Substitutions in a minibinder against an EthD domain-containing protein

The surface that the binder covers on this EthD domain-containing protein consists of one face of a helix, the long loop that follows it and part of a strand. It mixes exposed hydrophobic side chains with acidic residues and accessible backbone. The binder, a helical protein of 91 residues, meets it mainly with its second and fourth helices. All structures and binding effects described here are computed, and none is measured.

Target sequence: MTESQPKREALLALTNPVEGKDAEFKEWYWGTHIPEILALPGFVAARRYRAADSAPDGPHRYTTIYEVEGSATEALDRLFTAGLGMSDTLDLTTLVMIPLVAEG

Starting binder sequence: GLEEAEKELAKEFAEEMGPSSYDPVRILMKNVVRDYKEEVEELKEEFKELMREELKEVAEAARKAGSAYRYLVIIRETVRAARRVVRRLLQ

Modelled complex:
């Protein structure tokens, strides 16, 4: 018998700091915001990435991929309705959030 | 000042749409007007009036969205609305 494990979905977050606020953004995002998100139901892990120097003109400097147990769409709703504070060092005008399901 | 107008608008929006919408709406308006702060400050009352009307449309659009996407609609439509207001004020 093959043991079935629930497939992990994902939530992709593409972010930029407000110009001139990179250090403050990282301090808040990594030190406060991501840990608060990981405490929400369904958020299993976060992997943090920075745009590689080989791609300097990309539209987002920082990417976080959250591993989600259960529906990523429902996890996104829980994230936005949880009342987590937002920092004004995050440039919300360029924020992209995409729930992702397994394709294969 | 302009910051107080932004807070007042965001508070009104959050009273209607829930407290989790206060920061996104406030911060988005601040982000959009940042490069034009002095110009918009001089037109603060016009900004406030126009933006209040736009935020009614944002709330309506957000209510039509499914709950999972409501905040993304709020973010997207607030950015678009604030940009429209700034363009109208500064043309």
């Amino acid at each position: 018998m093959t043991e079935s494990q629930p497939k992990r979905e994902a939530l992709l977050a593409l972010t930029n700091p407000v110009e001139g606020k990179d250090a403050e953004f990282k301090e808040w995002y990594w030190g406060t915001h991501i840990p608060e998100i990981l405490a929400l139901p369904g958020f299993v892990a976060a992997r943090r990435y920075r745009a590689a120097d080989s791609a300097p003109d990309g539209p987002h400097r920082y990417t976080t991929i959250y591993e989600v147990e259960g529906s990523a769409t429902e996890a996104l709703d829980r994230l936005f309705t949880a009342g987590l504070g937002m920092s004004d060092t995050l440039d919300l005008t360029t924020l992209v959030m995409i729930p992702l399901v397994a394709e294969g | 000042g302009l910051e107080e107008a932004e807070k007042e608008l965001a508070k009104e929006f959050a009273e209607e749409m829930g407290p989790s919408s206060y920061d996104p709406v406030r911060i988005l308006m601040k982000n959009v007007v940042r490069d034009y702060k002095e110009e918009v400050e001089e037109l603060k009352e016009e900004f406030k009036e126009l933006m209040r009307e736009e935020l009614k449309e944002v709330a309506e659009a957000a209510r039509k969205a499914g709950s999972a996407y409501r905040y993304l609609v709020i973010i997207r439509e607030t950015v678009r609305a604030a940009r429209r207001v700034v363009r109208r004020l500064l043309q």

Every substitution is in the binder. Each mutant is made from, and compared with, the reference, meaning the best design so far, which at first is the starting sequence.

1. The substitutions are L to F at position 72 and R to N at position 83, both in helix 4. The binder's L72 rests against the target's F80 and M97, while its R83 only grazes the target's T93. The mutant is predicted to bind more weakly. It cannot be placed reliably on the target, so its contacts are unknown. A rigid ring may fit poorly where leucine sat, but either substitution could be responsible.

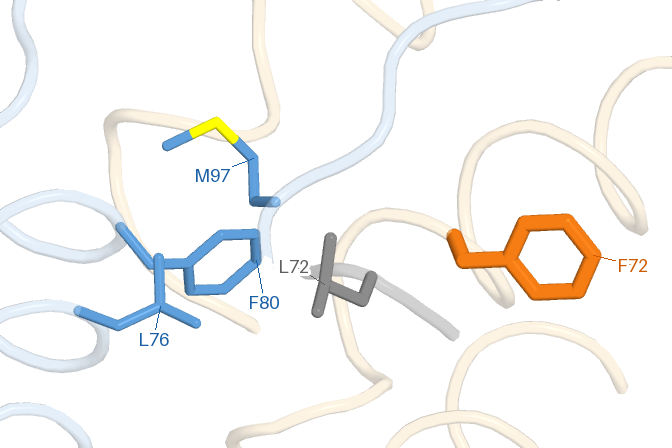
L to F at binder position 72 beside target L76, F80 and M97, with the old side chain gray, the new one orange and target residues blue. Here and below, any dashes link polar atoms that lie close in one sampled model; the text follows the consensus of the predictions, so the two can differ.

2. S to E at position 20, in helix 2, replaces a serine that hydrogen bonds to the backbone of the target's G83. This is computed to be unfavorable, and the mutant's placement is uncertain. Glutamate cannot stand in for a hydroxyl donor, which may matter in the starting design, although no modelled contacts confirm this.

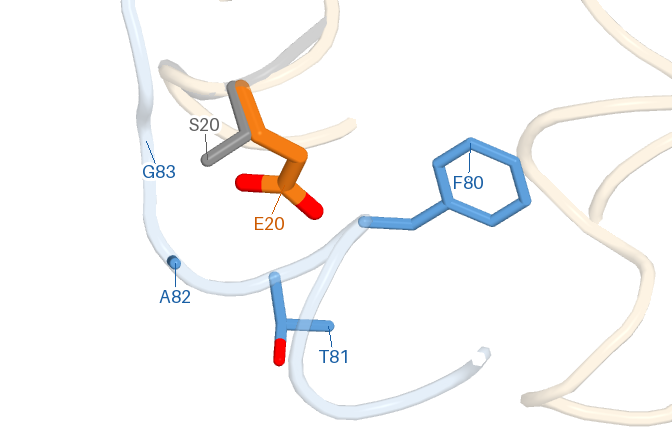
S to E at binder position 20, with target F80, T81, A82 and G83.

3. R to W at position 34 changes a helix 2 residue in faint contact with the target's V18 and E19. The result is a predicted loss, with no dependable binding geometry. A flexible, positive side chain plausibly suits the neighborhood of an acidic loop residue better than a bulky, neutral ring does.

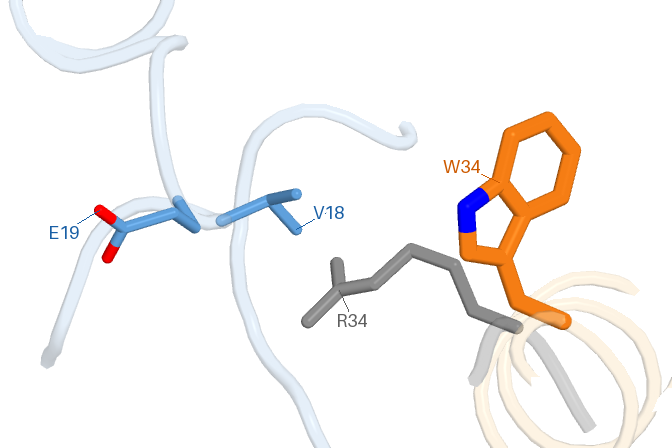
R to W at binder position 34, with target V18 and E19.

4. V to A at position 32, in helix 2, comes with S to E at position 67, in helix 4. The valine brushes the target's T93 and the serine brushes its D77. The mutant is expected to be a much weaker binder, and how it would sit is unresolved. Glutamate could repel D77, or alanine could loosen the binder's own packing; the pair does not separate these possibilities.

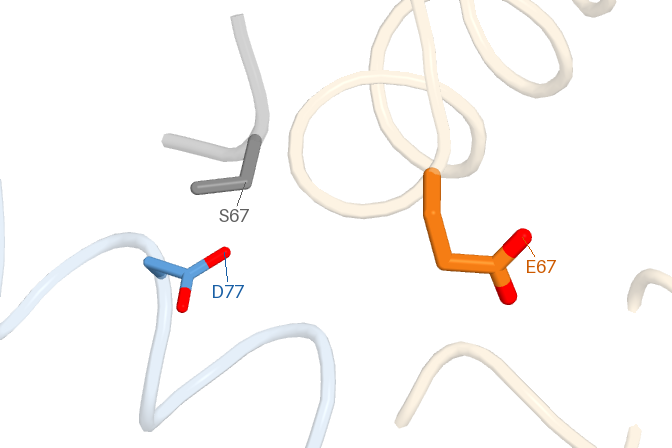
S to E at binder position 67 near target D77, with the mutant laid onto the earlier design's pose.

5. This mutant combines S to T at position 20 with R to N at position 34. In the reference, the serine bonds to the backbone of target G83 and the arginine lies at the fringe of target V18 and E19. It underperforms badly in silico and yields no trustworthy complex. Threonine keeps a hydroxyl but adds a branch, while asparagine gives up arginine's reach and charge. Their shares of the loss are unknown.

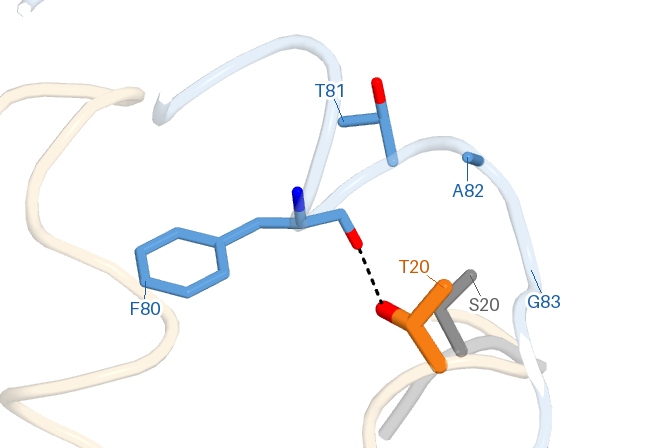
S to T at binder position 20, with target F80, T81, A82 and G83.

6. D to A at position 23, in helix 2, is paired with A to K at position 68, in helix 4. The aspartate lies against the target's M86 and hydrogen bonds to its backbone; the alanine lightly contacts target T73, L76 and D77. A large loss is predicted, with the binder's position left in doubt. Alanine cannot make the side-chain hydrogen bond, and lysine may crowd the target helix, but neither is tested alone.

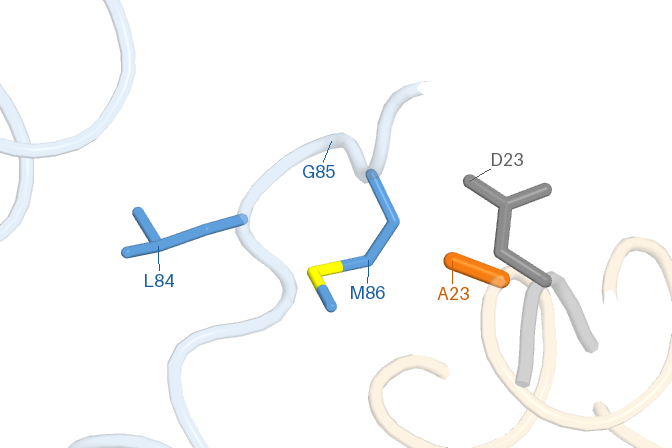
D to A at binder position 23, with target L84, G85 and M86.

7. R to K at position 83 keeps the positive charge of a residue that just reaches the target's T93. The mutant is predicted to bind more weakly and has no reliable placement. So marginal a contact does not explain the result. The first mutant also lacks this arginine, so its loss need not come from position 72.

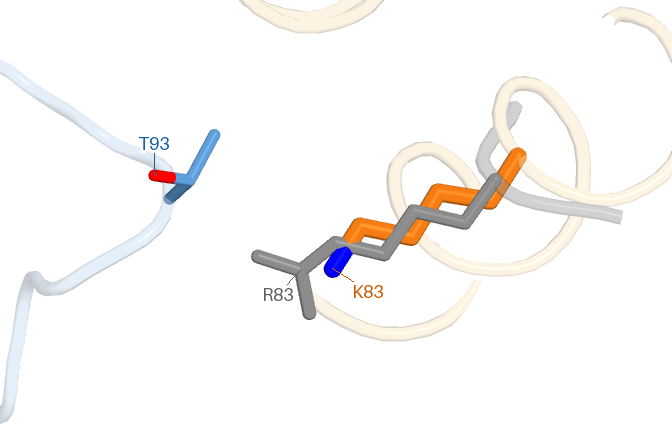
R to K at binder position 83, with target T93.

8. Y to L at position 71, in helix 4, exchanges a tyrosine that leans on the target's F80. The substitution is computed to be unfavorable. Leucine still reaches F80, but the binder's D23 no longer packs against target M86. A flat ring may seat the binder against F80 better than a branched aliphatic group, with effects that extend to helix 2.

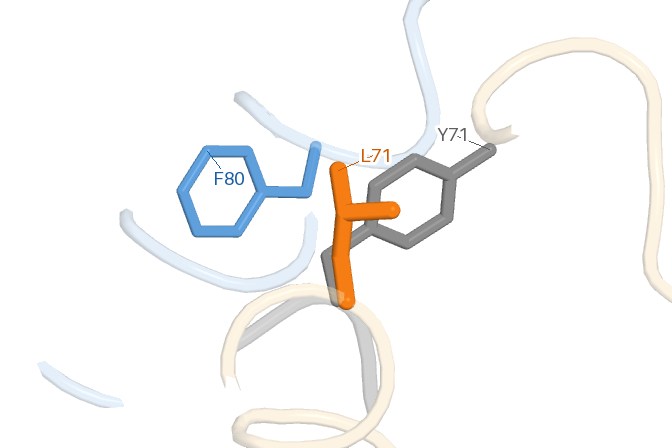
Y to L at binder position 71, with target F80.

9. I to L at position 27, in helix 2, accompanies L to M at position 72. The isoleucine nestles among the target's M86, D88 and L92, and the leucine meets its F80 and M97. The mutant is expected to be a weaker binder, with an arrangement too uncertain to read. Both substitutions preserve hydrophobicity, which suggests that shape matters at one or both sites.

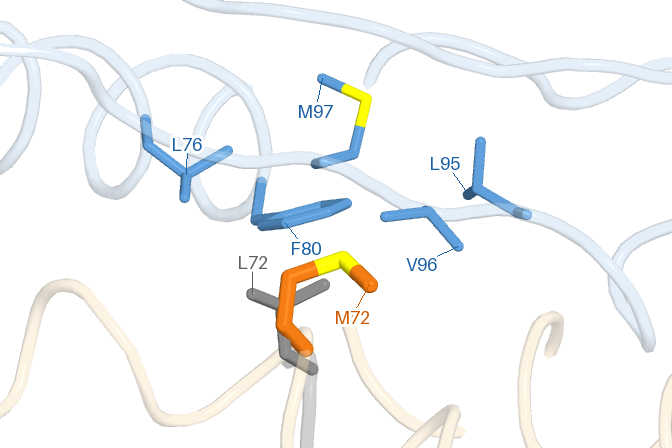
L to M at binder position 72, with target L76, F80, L95, V96 and M97.

10. N to Q at position 31, in helix 2, lengthens by one methylene a side chain that rests on the target's T93. The mutant is predicted to bind far more tightly. Glutamine hydrogen bonds to the backbone of target L90 and L92 and packs against D91. The extra length probably brings the amide, which both donates and accepts hydrogen bonds, within reach of the loop's exposed peptide groups. This mutant becomes the reference.

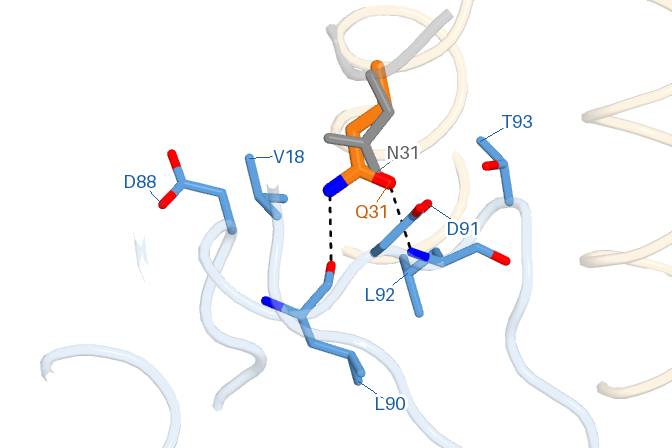
N to Q at binder position 31, with target V18, D88, L90, D91, L92 and T93.

11. Q to E at position 31 swaps the amide that bonds to the backbone of target L90 and L92 for a carboxylate of nearly the same shape. This is computed to be strongly unfavorable. Glutamate touches target D91 and T93 and bonds to the backbone of L92 and T93, but it loses the bond to L90 and sets a negative charge beside D91. The binder's L72 also parts from target L76. Repulsion and the missing donor are the likely causes, so length alone seems insufficient. Glutamine stays.

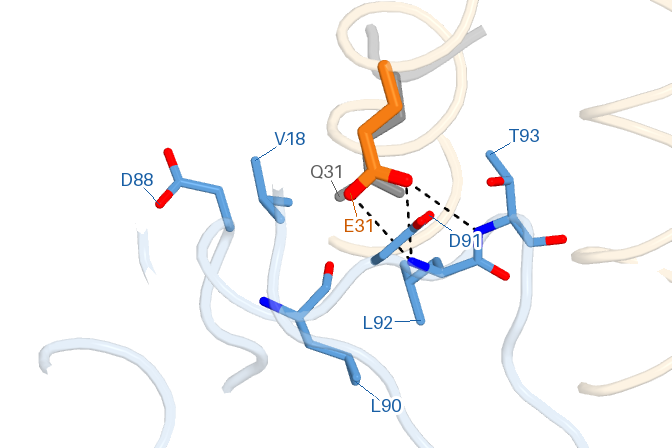
Q to E at binder position 31, with target V18, D88, L90, D91, L92 and T93.

12. A to N at position 68 enlarges a residue that skims the target's T73 and D77. Predicted binding is essentially unchanged. Asparagine settles against T73, so there seems to be room for a modest polar group, but the added contact brings no evident benefit. The reference keeps alanine.

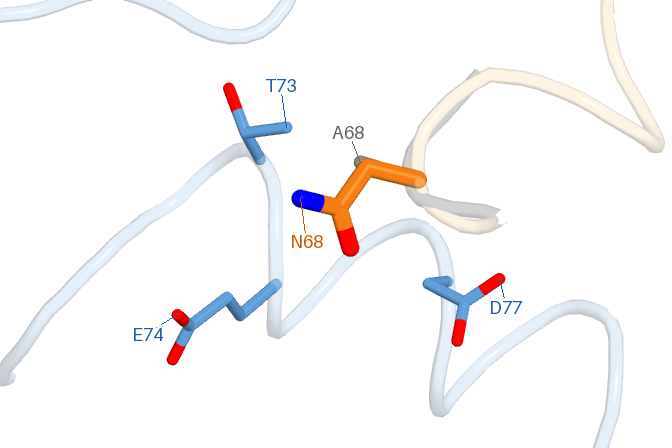
A to N at binder position 68, with target T73, E74 and D77.

13. S to N at position 20 is made together with S to Y at position 67. In this reference, the binder's S20 hydrogen bonds to the backbone of target F80, T81 and G83, and its S67 hardly reaches target D77. The mutant performs about equally in silico. Asparagine touches T81 and bonds to its backbone, while tyrosine lies on D77. Both sites may be tolerant here, or their effects may cancel. Neither substitution is kept.

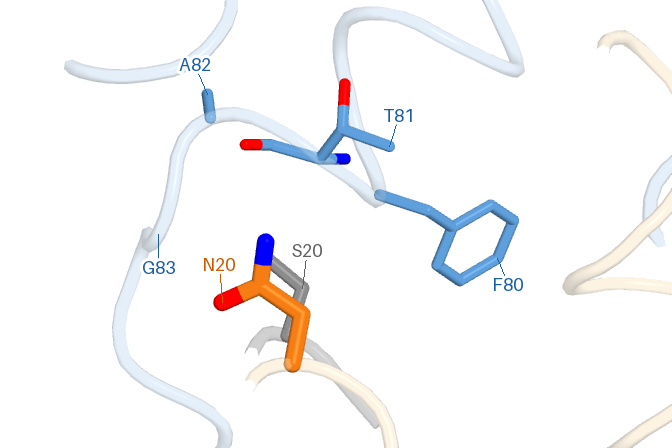
S to N at binder position 20, with target F80, T81, A82 and G83.

14. L to S at position 28, in helix 2, comes with D to K at position 35, in a loop. The leucine presses on the target's L92 and T93; the aspartate has no lasting target contact. The pair gives a predicted gain. Serine only grazes L92 and lysine stays clear of the target, but the binder's Y69 now meets target L76 and its I75 meets target L92. A smaller residue may let helix 4 settle closer, and the charge reversal may suit this acidic surface from a distance. Neither can be credited separately, and both pass into the new reference.

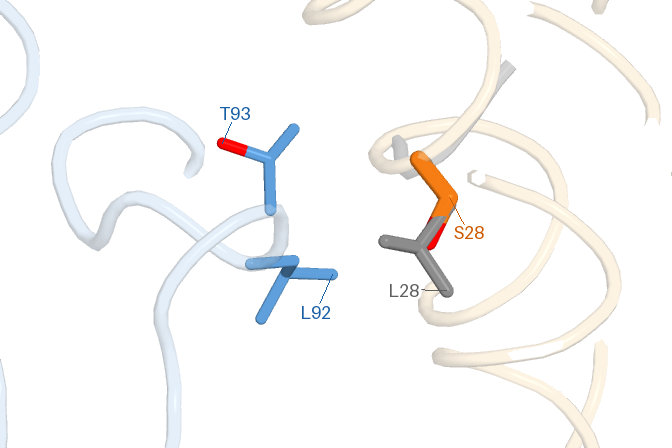
L to S at binder position 28, with target L92 and T93.

15. G to P at position 66 alters a loop residue just before helix 4 that makes no persistent contact with the target. The computed effect is neutral. Proline also stays off the target, and the loop apparently accepts its restricted backbone. Glycine is retained.

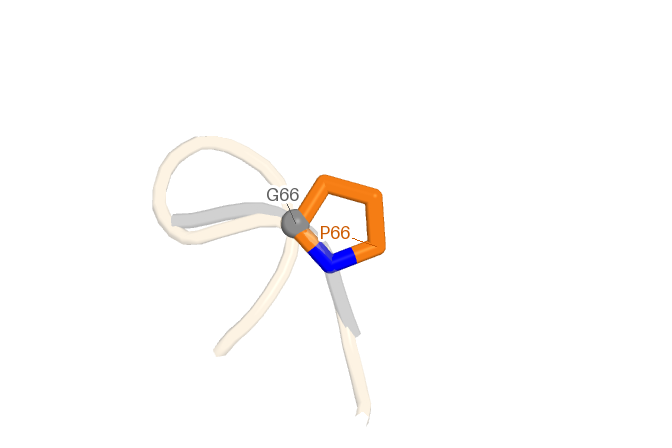
G to P at binder position 66, with no target residue close enough to be drawn.

16. R to D at position 34 is combined with A to L at position 68. The arginine now lies on the target's V18 and hydrogen bonds to the backbone of its E19, while the alanine touches target T73. The mutant underperforms in silico. Leucine reaches target T73 and E74, but aspartate makes no stable contact. The binder's K30 also loses its salt bridge to target D88, and its Y69 leaves target L76. A short, acidic residue near E19 is a plausible cause, in keeping with the other replacements of R34, though leucine may contribute.

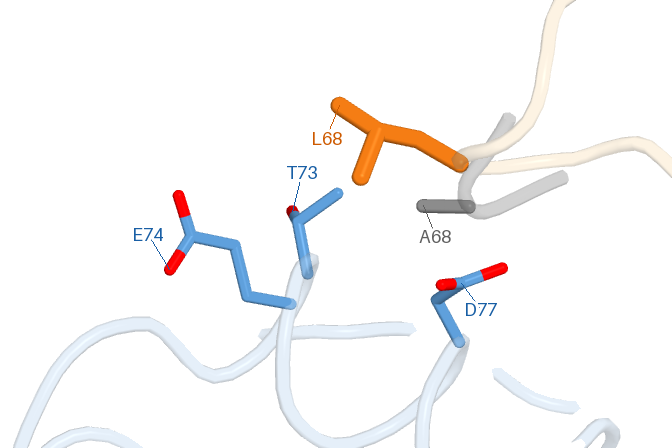
A to L at binder position 68, with target T73, E74 and D77.

17. S to E at position 20 is paired with Y to H at position 71. The serine now only skirts the target's F80, T81 and G83, and the tyrosine covers its F80 and T81. The mutant is expected to bind about as well as the reference. Glutamate rests on T81, histidine keeps the contact with F80, and the binder's A68 gains one with target D77. The same glutamate gives a predicted loss in the starting design, so its effect seems to depend on context, including perhaps how engaged the serine is. Histidine may preserve the ring contact that leucine could not supply. The reference stands.

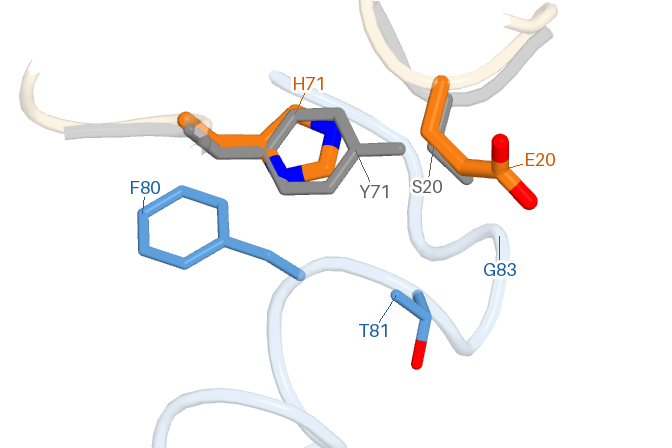
Y to H at binder position 71 and S to E at position 20, with target F80, T81 and G83.

18. M to F at position 17 changes a helix 1 residue that has no sustained contact with the target. Neither a gain nor a loss is predicted. Phenylalanine likewise stays outside the interface, which probably accounts for the indifference, and it is not adopted.

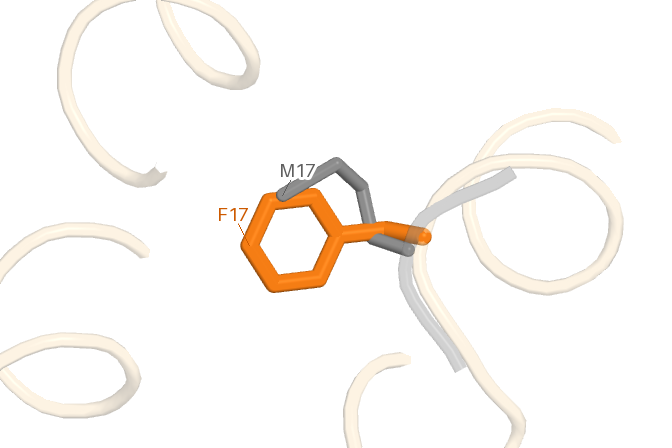
M to F at binder position 17, with no target residue near enough to be drawn.

19. L to I at position 72 and I to L at position 75 exchange isomers in helix 4. The binder's L72 sits against target L76, F80 and M97, and its I75 against target L92. The exchange is computed to be unfavorable. Isoleucine at 72 retains only L76; leucine at 75 keeps L92 and adds F80; and the binder's Y69 loses target L76 and P99. Moving the branch points probably disturbs the fit along the helix, though the two effects cannot be separated.

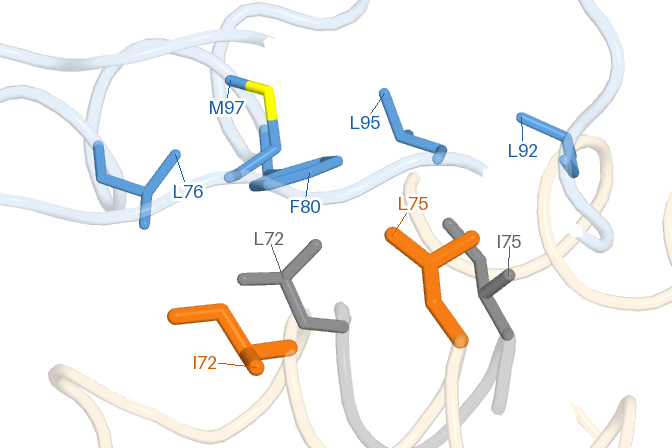
L to I at binder position 72 and I to L at position 75, with target L76, F80, L92, L95 and M97.

The best design overall is mutant 14, which carries L to S at position 28, N to Q at position 31 and D to K at position 35. It is predicted to bind far more tightly than the starting design, and its interface is modelled with confidence.

Final binder sequence: GLEEAEKELAKEFAEEMGPSSYDPVRISMKQVVRKYKEEVEELKEEFKELMREELKEVAEAARKAGSAYRYLVIIRETVRAARRVVRRLLQ

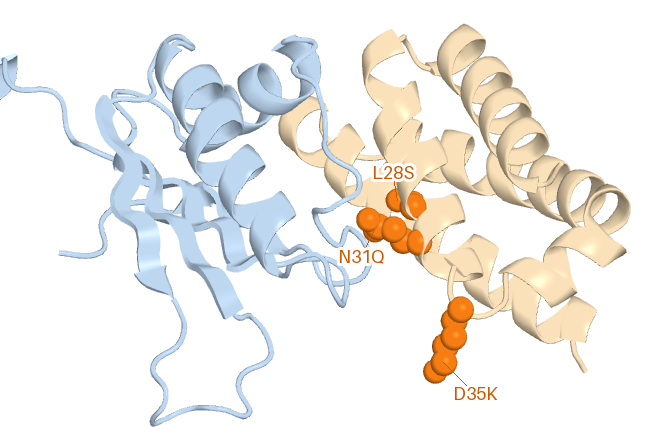
The whole final complex, with the target pale blue, the binder pale orange and the side chains that differ from the start shown as orange spheres.

Against the target's long loop, the predictions favor a neutral amide with enough reach at binder position 31. Glutamine there bonds to the backbone of target D88, L90 and L92 in the final model, whereas asparagine appears too short and glutamate brings a like charge beside D91. Around it, the binder's I27 lies on target M86, D88 and L92, its K30 pairs with D88, and its long, basic R34 reaches target V18 and E19. Serine at 28 and lysine at 35 are favored as a pair.

Along helix 4, the predictions favor hydrophobic side chains of particular shapes: leucine at 72 against target L76, F80 and M97, a ring at 71 against F80, tyrosine at 69 against L76 and P99, isoleucine at 75 against L92 and valine at 79 against T93. Positions 69 and 79 are never varied, and 27, 72 and 75 change only in pairs, so the evidence there is less direct. Binder positions 17 and 66 accept the replacements tried, as does 68 with asparagine, without predicted benefit. The predictions argue against an acid at position 31, replacing the binder's R34 or R83, trading the ring at 71 for leucine, and assuming that similar hydrophobic residues are interchangeable.